Scientist: The target is an SMI1/KNR4 family protein from Bacilli, with this sequence: MWMNFISKISEIEEKYGDSVNSGVPNTVFSALMKKHNVWPNNEVMGDYKRFLSQVNGIDFNGFILYGISQKTNPDIIDEDVYDIFEMNIIWHEESSNNSYFFLGESGMSWYVYDTFDRVYKELDLPSGDLVNKYSTLDDLLESVLKTALN

The starting design is a 77-residue minibinder: YRIMKKRRKVLRLIGLLAILLEQRERRRAEREARGDDGDDEEEEKEEEIEEAIESIARKLTKAVEQLAELLREAAAQ

Here is the predicted structure of the unmutated complex.
């Protein structure tokens, strides 16, 4: 599954003297889970928690999956992570983006959860045109990470 | 690999900072057009943009320093 792709990314990073971030500690999850009004719904929150438990964001080959930074939780020591809430603030400056919960990006795409359609999507950056749909976060992650490894 | 990866990160952060600076200037222009007193929601958005600018600028500074170090190492080879 997509976790195997994380392992492959970690191997490549280590080869070049870099590393992937560790999973987010349970204490951080407790604080995040209490912030009910920042999440689209419980399903998205739970699925994203599963991702964060494996790796606190990804920045590989131009593909970025957001994570949790010190700005959101001071216990986080990772410094090279794009904070998911900060990035959503940035992208929501454009009002046409308000219905999306942004999960990541690449040079050509945004990766989001569409709160109206209740599906995950890849959108063309910057037009917002639909590129792909995914019914689960797992499917989105597999597609993004497989492409990043290609 | 490491130089190319760090260069990509520097360029990405420059792009993000440019977006944030443009957003800040747009909000300042809109505030001047309406008058100086925005509502609480507008003030919160302006603070969030300023905090994001500081955060991205700090990350950019670190990334540039790291890129410079990698370039010095490559030149010593």
């Amino acid at each position: 599954m997509w976790m195997n792709f994380i392992s492959k990314i970690s191997e490549i990073e280590e080869k070049y003297g870099d590393s992937v971030n560790s999973g987010v500690p349970n204490t951080v999850f407790s604080a995040l889970m209490k912030k009910h009004n920042v999440w689209p719904n419980n399903e998205v929150m739970g699925d994203y928690k599963r991702f964060l438990s494996q790796v606190n964001g990804i920045d590989f080959n131009g593909f970025i999956l957001y994570g949790i930074s010190q700005k959101t939780n001071p216990d986080i020591i990772d410094e090279d992570v794009y904070d998911i809430f900060e990035m959503n603030i940035i992208w929501h400056e454009e009002s046409s983006n308000n219905s999306y919960f942004f999960l990541g990006e690449s040079g050509m795409s945004w990766y989001v959860y569409d709160t109206f359609d209740r599906v995950y999507k890849e959108l063309d950056l910057p037009s917002g045109d639909l590129v792909n749909k995914y019914s689960t976060l797992d499917d989105l992650l597999e597609s993004v990470l497989k492409t990043a490894l290609n | 690999y490491r130089i190319m990866k760090k260069r990509r990160k520097v360029l990405r952060l420059i792009g993000l900072l440019a977006i944030l600076l443009e957003q800040r200037e747009r909000r300042r222009a809109e505030r001047e057009a309406r008058g100086d007193d925005g509502d609480d929601e507008e003030e919160e958005k302006e603070e969030e943009i300023e905090e994001a600018i500081e955060s991205i600028a700090r990350k950019l500074t670190k990334a540039v320093e790291q890129l410079a170090e990698l370039l010095r190492e490559a030149a010593a080879q």

What site does it cover?

Colleague: A patch of aromatic and aliphatic target residues, I64, Y82, M87, I89, I90 and W91, along with many acidic ones, including D59, E79, D80, E86, E93 and E105. The binder meets them with two helices. Every structure and outcome here is a computed prediction, with no affinity measurement behind it.

Scientist: Each trial is compared with the working design, the best so far. Does binding get worse or better with R12L?

Colleague: Worse, the predictions say. Binder R12, in the first helix, lies against target I64 and forms a salt bridge with target E105. Leucine is shorter and has no polar group for that glutamate, which may be the trouble, but the variant cannot be placed reliably, so its contacts are unknown.

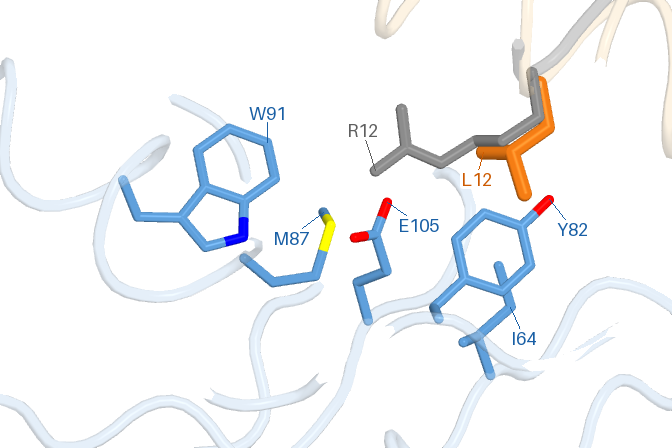
R12L, with the old side chain in gray, the new one in orange, and target I64, Y82, M87, W91 and E105 in blue. Each close-up shows one of several predicted models, with close polar atoms joined by dashes; a bond that most other predictions lack is treated as absent in the text.

Scientist: How would you tag R12Y: better, worse or tie?

Colleague: Better, as modelled, so it enters the working design. Tyrosine keeps the contact with target I64, rests against target Y82 and E105, and replaces the salt bridge with a hydrogen bond to E105. Binder L16 shifts from target Y82 to I90, and binder K59 gains a hydrogen bond to the backbone of target V81. A ring with a polar tip seems to suit a spot that is part greasy, part acidic.

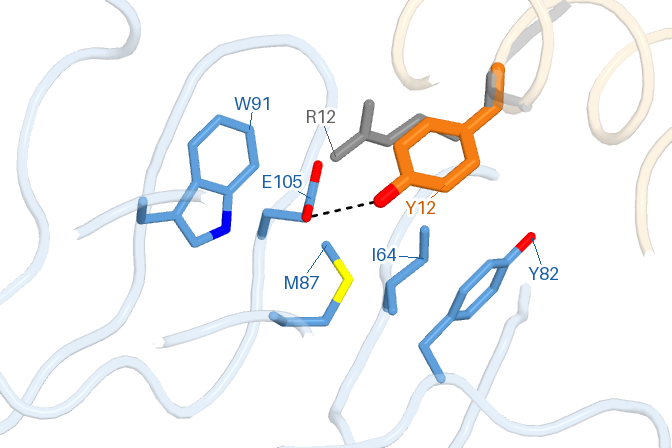
R12Y among target I64, Y82, M87, W91 and E105.

Scientist: Does the R8N variant bind less or more avidly than the working design?

Colleague: About equally, by prediction, and R8 stays. This first-helix arginine only grazes target N61 and G62, and asparagine makes no lasting contact. Binder K9 picks up a salt bridge with target D59, with no evident net benefit. Position 8 probably contributes little.

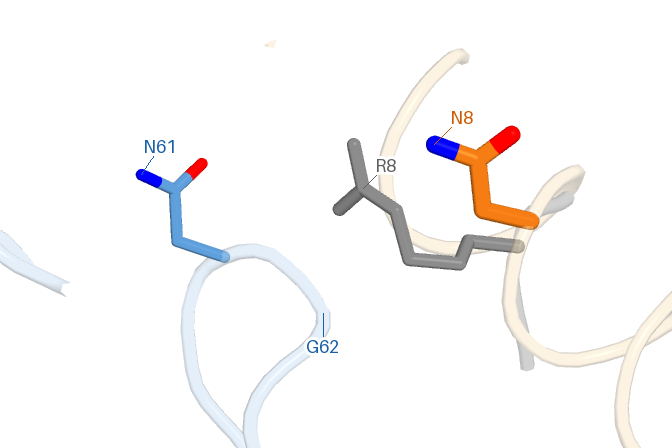
R8N beside target N61 and G62.

Scientist: Before I put Y1F with L16E on the order sheet, does the pair hurt binding?

Colleague: Yes, predicted binding suffers badly. Binder Y1, in the opening loop, hydrogen-bonds to target E13 and leans on target Y16, while binder L16, in the first helix, nestles against target M87, I90 and W91. The variant has no dependable pose. Phenylalanine lacks the hydroxyl, and glutamate would bring charge into a hydrophobic patch, but this trial cannot divide the blame.

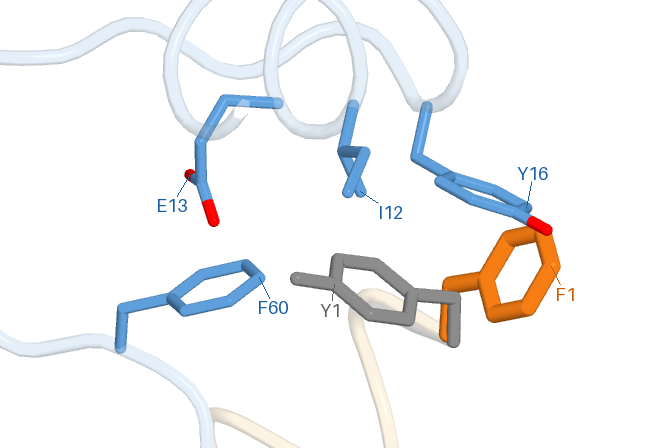
Y1F, with the variant laid onto the earlier design's pose, near target I12, E13, Y16 and F60.

Scientist: Could L16V alone cost the binder some of its grip?

Colleague: Yes, the modelled grip loosens greatly, and no trustworthy placement emerges. Valine is still hydrophobic, but it is shorter and less favorable in a helix. I infer that it cannot fill the space leucine occupies against target M87, I90 and W91.

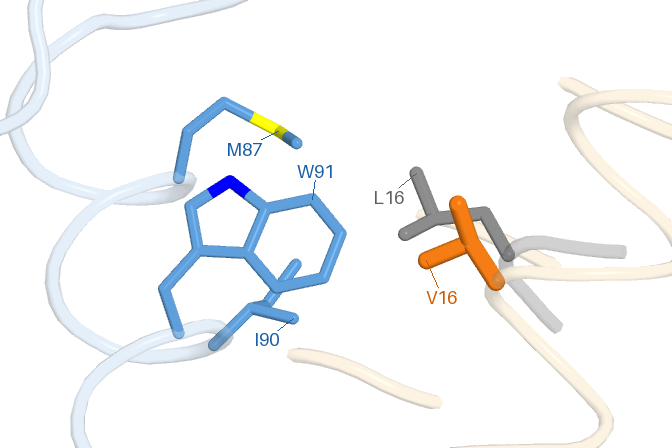
L16V with target M87, I90 and W91.

Scientist: Is binding worse or better with S55A?

Colleague: It is expected to be worse. Binder S55, in the second helix, hydrogen-bonds to target E86, whereas alanine hardly reaches it. Alanine generally favors a helix, so the loss suggests that the hydroxyl's bond is worth more than that advantage.

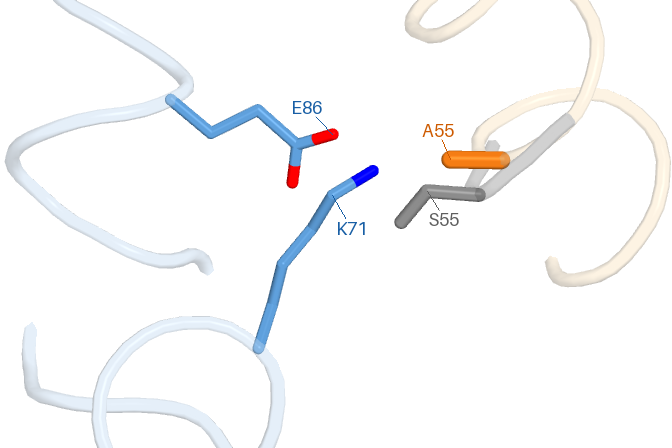
S55A near target K71 and E86.

Scientist: Better, worse or tie for Y12R together with G15E?

Colleague: Worse, as computed. Binder R12 recovers its salt bridge with target E105 and touches target Y82, but the contact with target I64 goes. So does binder K59's bond to target V81, although binder K9 gains contact with target D80 and Y82, and binder K62 with target E79. Position 15, in the first helix, has no stable contact with either residue. The result fits the earlier preference for tyrosine, though G15E may contribute.

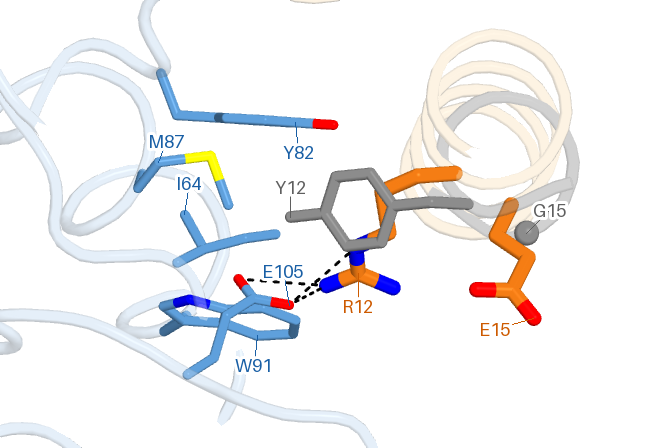
Y12R and G15E with target I64, Y82, M87, W91 and E105.

Scientist: Would L16A bind less or more avidly?

Colleague: Far less avidly, in the prediction. Alanine leaves only a methyl group where leucine meets target M87, I90 and W91, and the binder again has no reliable pose. Taken with valine, this suggests that the patch needs reach and bulk as well as hydrophobicity.

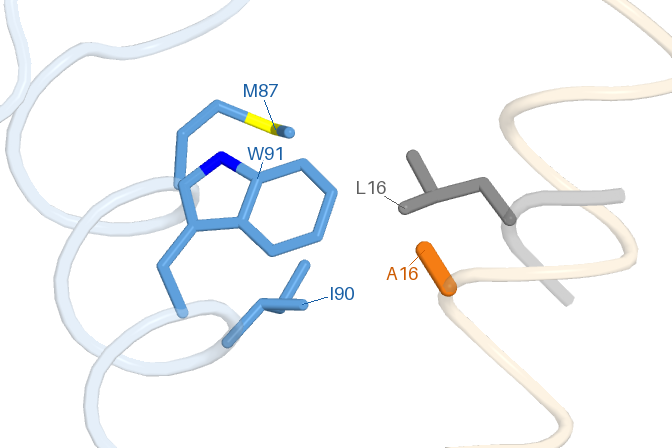
L16A with target M87, I90 and W91.

Scientist: Before I order Q23I with E48Q, do they hurt binding?

Colleague: No, they are predicted to help a great deal, and both join Y12 in the working design. In the first helix, binder I23 gives up glutamine's hydrogen bond to the backbone of target I90 but stays against target E93, which gains a salt bridge from binder R26. In the second, binder Q48 rests on target I89 as glutamate does. Isoleucine may fit E93's carbon stem better, and removing a negative charge may ease repulsion from an acidic target. Neither edit is isolated, and the contacts hardly account for so large a gain.

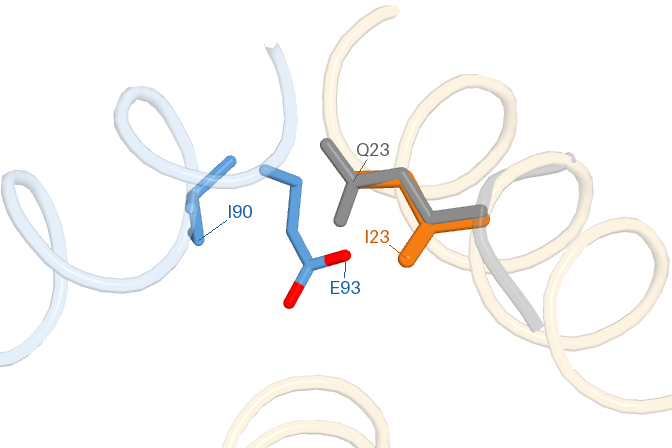
Q23I beside target I90 and E93.

Scientist: Could K9R with K45L loosen the grip?

Colleague: Yes, the computed grip loosens sharply. Binder K9, in the first helix, pairs with target D80 in the working design. Arginine moves the salt bridge to target D59, still touches D80 and hydrogen-bonds to target Y82, while binder L13 loses its contact with Y82. At position 45, in the second helix, neither lysine nor leucine steadily meets the target, so contacts don't explain any part K45L plays.

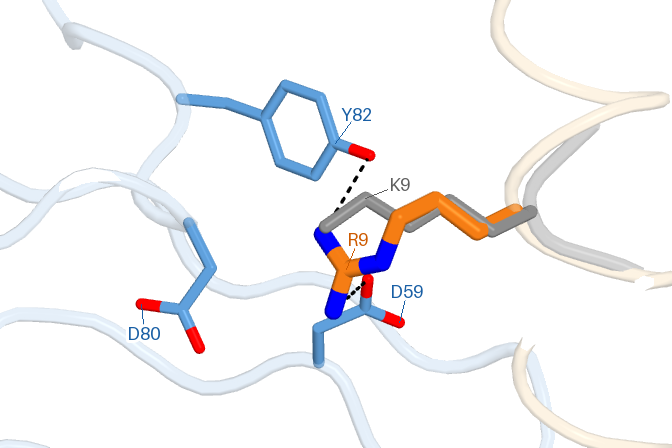
K9R with target D59, D80 and Y82.

Scientist: Does K9R with L11A make binding worse or better?

Colleague: Worse, by prediction. Binder R9 again trades the salt bridge with target D80 for one with D59 and bonds to target Y82. First-helix position 11 has no persistent target contact before or after. Binder L13 keeps its packing here, so losing it is not necessary for a decline.

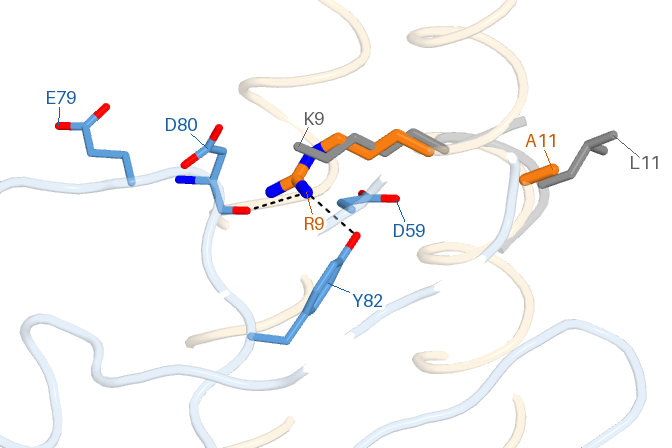
K9R and L11A with target D59, E79, D80 and Y82.

Scientist: Which tag goes on K9R with I56F: better, worse or tie?

Colleague: Worse, as modelled. Binder I56, in the second helix, only brushes target E86, while phenylalanine reaches target Y82, E86, M87 and I90. Binder K45 also gains a salt bridge with target E93. Meanwhile binder R9 bridges to target D59, and binder L13 leaves target Y82. Added contacts do not guarantee a better design, though the effect of I56F alone is unknown.

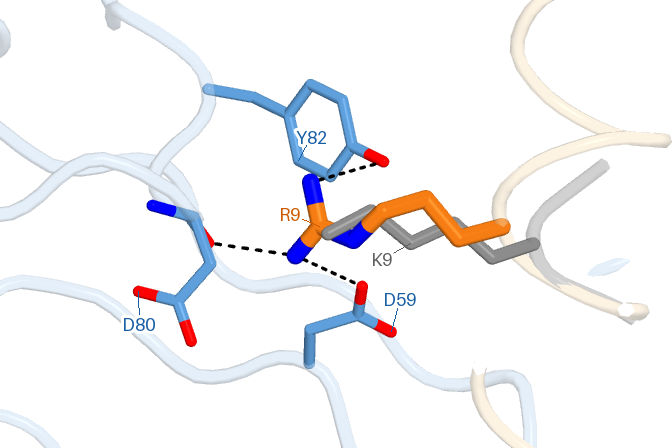
K9R near target D59, D80 and Y82.

Scientist: Does K9R with I14R bind less or more avidly?

Colleague: Less avidly, the predictions indicate. This time binder R9 keeps the salt bridge with target D80 and hydrogen-bonds to target Y82 and the backbone of target E79. Binder Y1 gains packing against target E13, but binder L13 again loses Y82. First-helix position 14 makes no steady contact either way. So a switch of acidic partner cannot explain every R9 variant either.

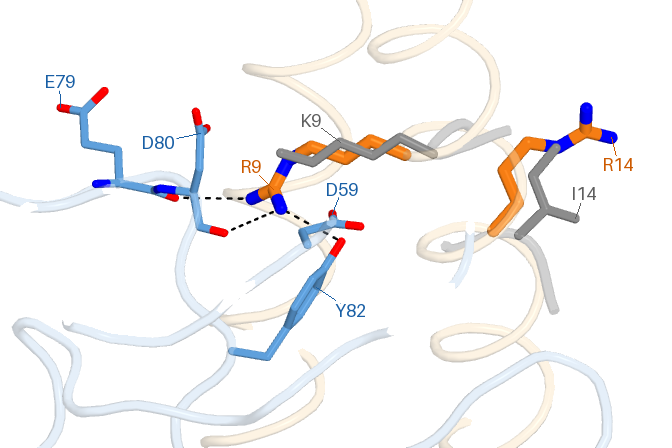
K9R and I14R with target D59, E79, D80 and Y82.

Scientist: If Y12W goes on the order sheet, does binding suffer?

Colleague: Yes, it is predicted to suffer heavily. Tryptophan still lies against target I64, Y82 and E105, but lacks tyrosine's hydrogen bond to E105. Binder K9 loses its salt bridge with target D80, and binder L13 its contact with target Y82. The larger ring probably unsettles its neighbors as well as missing the polar partner.

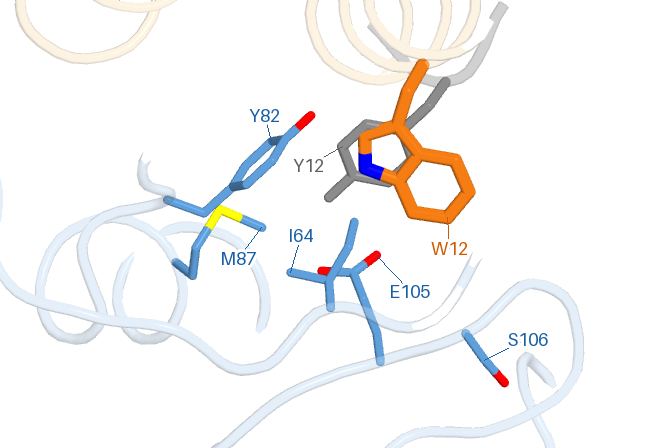
Y12W among target I64, Y82, M87, E105 and S106.

Scientist: Could A52G cost some grip?

Colleague: Yes, a large loss is expected. Binder A52, in the second helix, sets its methyl against target E86. Glycine loses that and merely skims target I90, and binder K59's bond to the backbone of target V81 disappears. Glycine may both leave a gap and make the helix less stable.

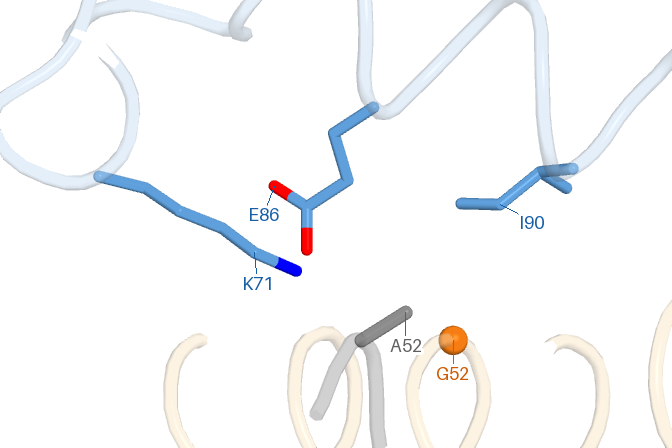
A52G near target K71, E86 and I90.

Scientist: And with K9R by itself, is binding worse or better?

Colleague: Worse, as computed. Arginine replaces lysine's salt bridge to target D80 with one to D59, and lies against target D80 and Y82, hydrogen-bonding to the former's backbone and to the latter. Binder L13 loses Y82. This isolates the edit as a liability despite its unchanged charge. Perhaps the broad guanidinium group fits poorly beside Y82, which it bonds in all these variants, but no single lost contact explains them all.

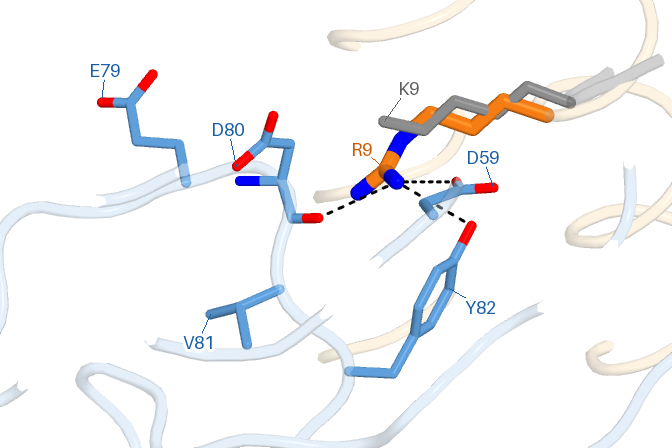
K9R with target D59, E79, D80, V81 and Y82.

Scientist: Tag Y1K with A52H: better, worse or tie?

Colleague: Far worse, by prediction. Binder K1 stays against target Y16 but loses the hydrogen bond to target E13. Binder H52 touches target K71, E86 and I89 and hydrogen-bonds to E86, yet binder Q48 and I49 come off target I89 and E93, respectively. Histidine may wedge the second helix away, although its effect cannot be separated from that of Y1K.

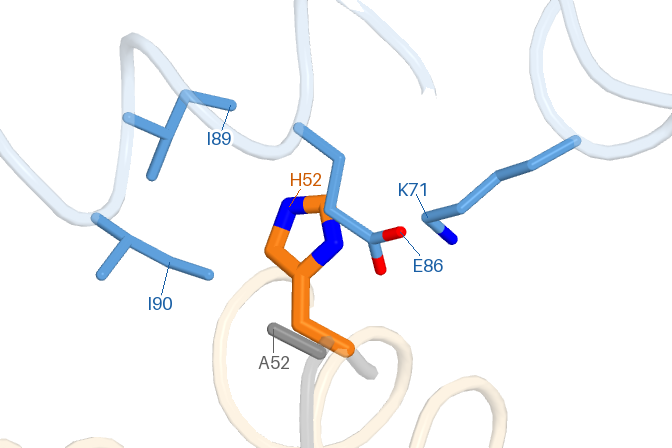
A52H with target K71, E86, I89 and I90.

Scientist: Is the variant with I19R and S55A less or more avid?

Colleague: Much less avid, as modelled. First-helix position 19 lies on target W91 as either isoleucine or arginine, while binder A55 again lacks the hydrogen bond to target E86. Since S55A alone costs less, a charge beside W91 may add to the harm, though that comparison involves an earlier working design.

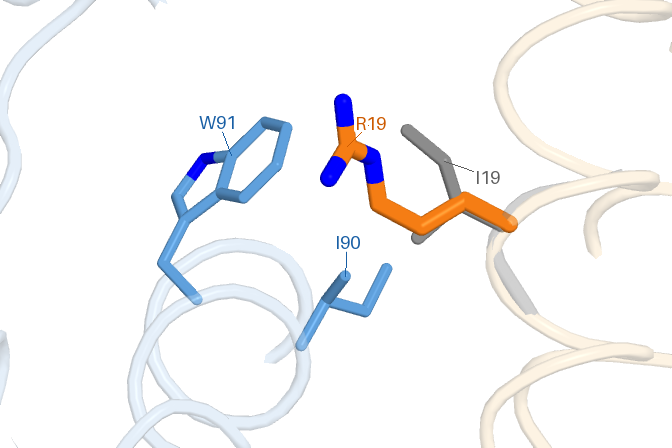
I19R beside target I90 and W91.

Scientist: Before I order K9R with E50D, does that pair hurt binding?

Colleague: Yes, predicted binding suffers. Binder R9 makes the same contacts as it does alone, bridging to target D59 rather than D80. Second-helix position 50 has no lasting target contact with either acid. The decline resembles that of K9R by itself, so E50D probably adds little.

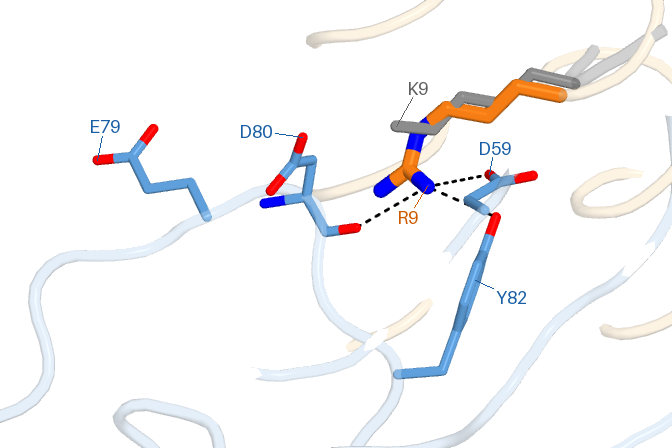
K9R beside target D59, E79, D80 and Y82.

Scientist: Which design comes out best overall?

Colleague: The one carrying R12Y, Q23I and E48Q. It is predicted to bind far better than the start, with a confidently modelled interface. Its sequence is: YRIMKKRRKVLYLIGLLAILLEIRERRRAEREARGDDGDDEEEEKEEQIEEAIESIARKLTKAVEQLAELLREAAAQ

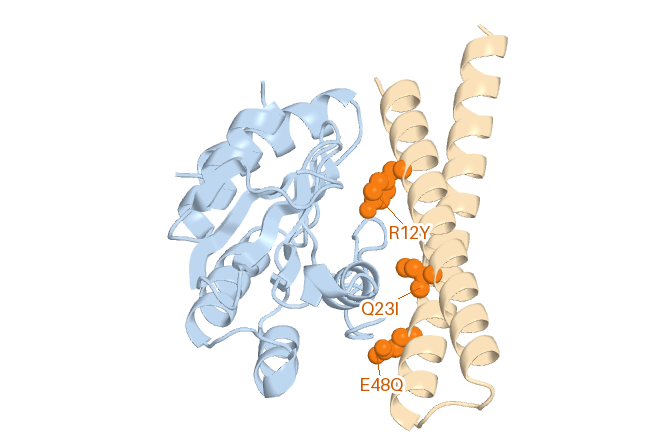
The whole final complex, with the target in pale blue, the binder in pale orange and the side chains changed by R12Y, Q23I and E48Q as orange spheres.

Scientist: So what does this target want from a binder?

Colleague: The predictions favor a closely fitted hydrophobic center with polar partners around it. On the binder's first helix, that means leucine at 16 against target M87, I90 and W91, flanked by binder L13, I19 and L20. It also means tyrosine at 12, offering a ring to target I64 and Y82 and a hydroxyl to target E105, and lysine at 9 for target D80. On the second helix, they favor a small alanine at 52 and a hydrogen-bonding serine at 55, both facing target E86. Binder I23 and Q48 are favored as a pair. Binder K5, R26, R27 and K62 meet acidic target residues, though no trial tests them.

The predictions argue against shrinking binder L16, putting leucine or tryptophan at 12, using arginine at 9 or glycine at 52, and removing the hydroxyl at 55. Charge at 16 or 19, histidine at 52 and replacement of binder Y1 also look unfavorable, though they appear only in combined edits.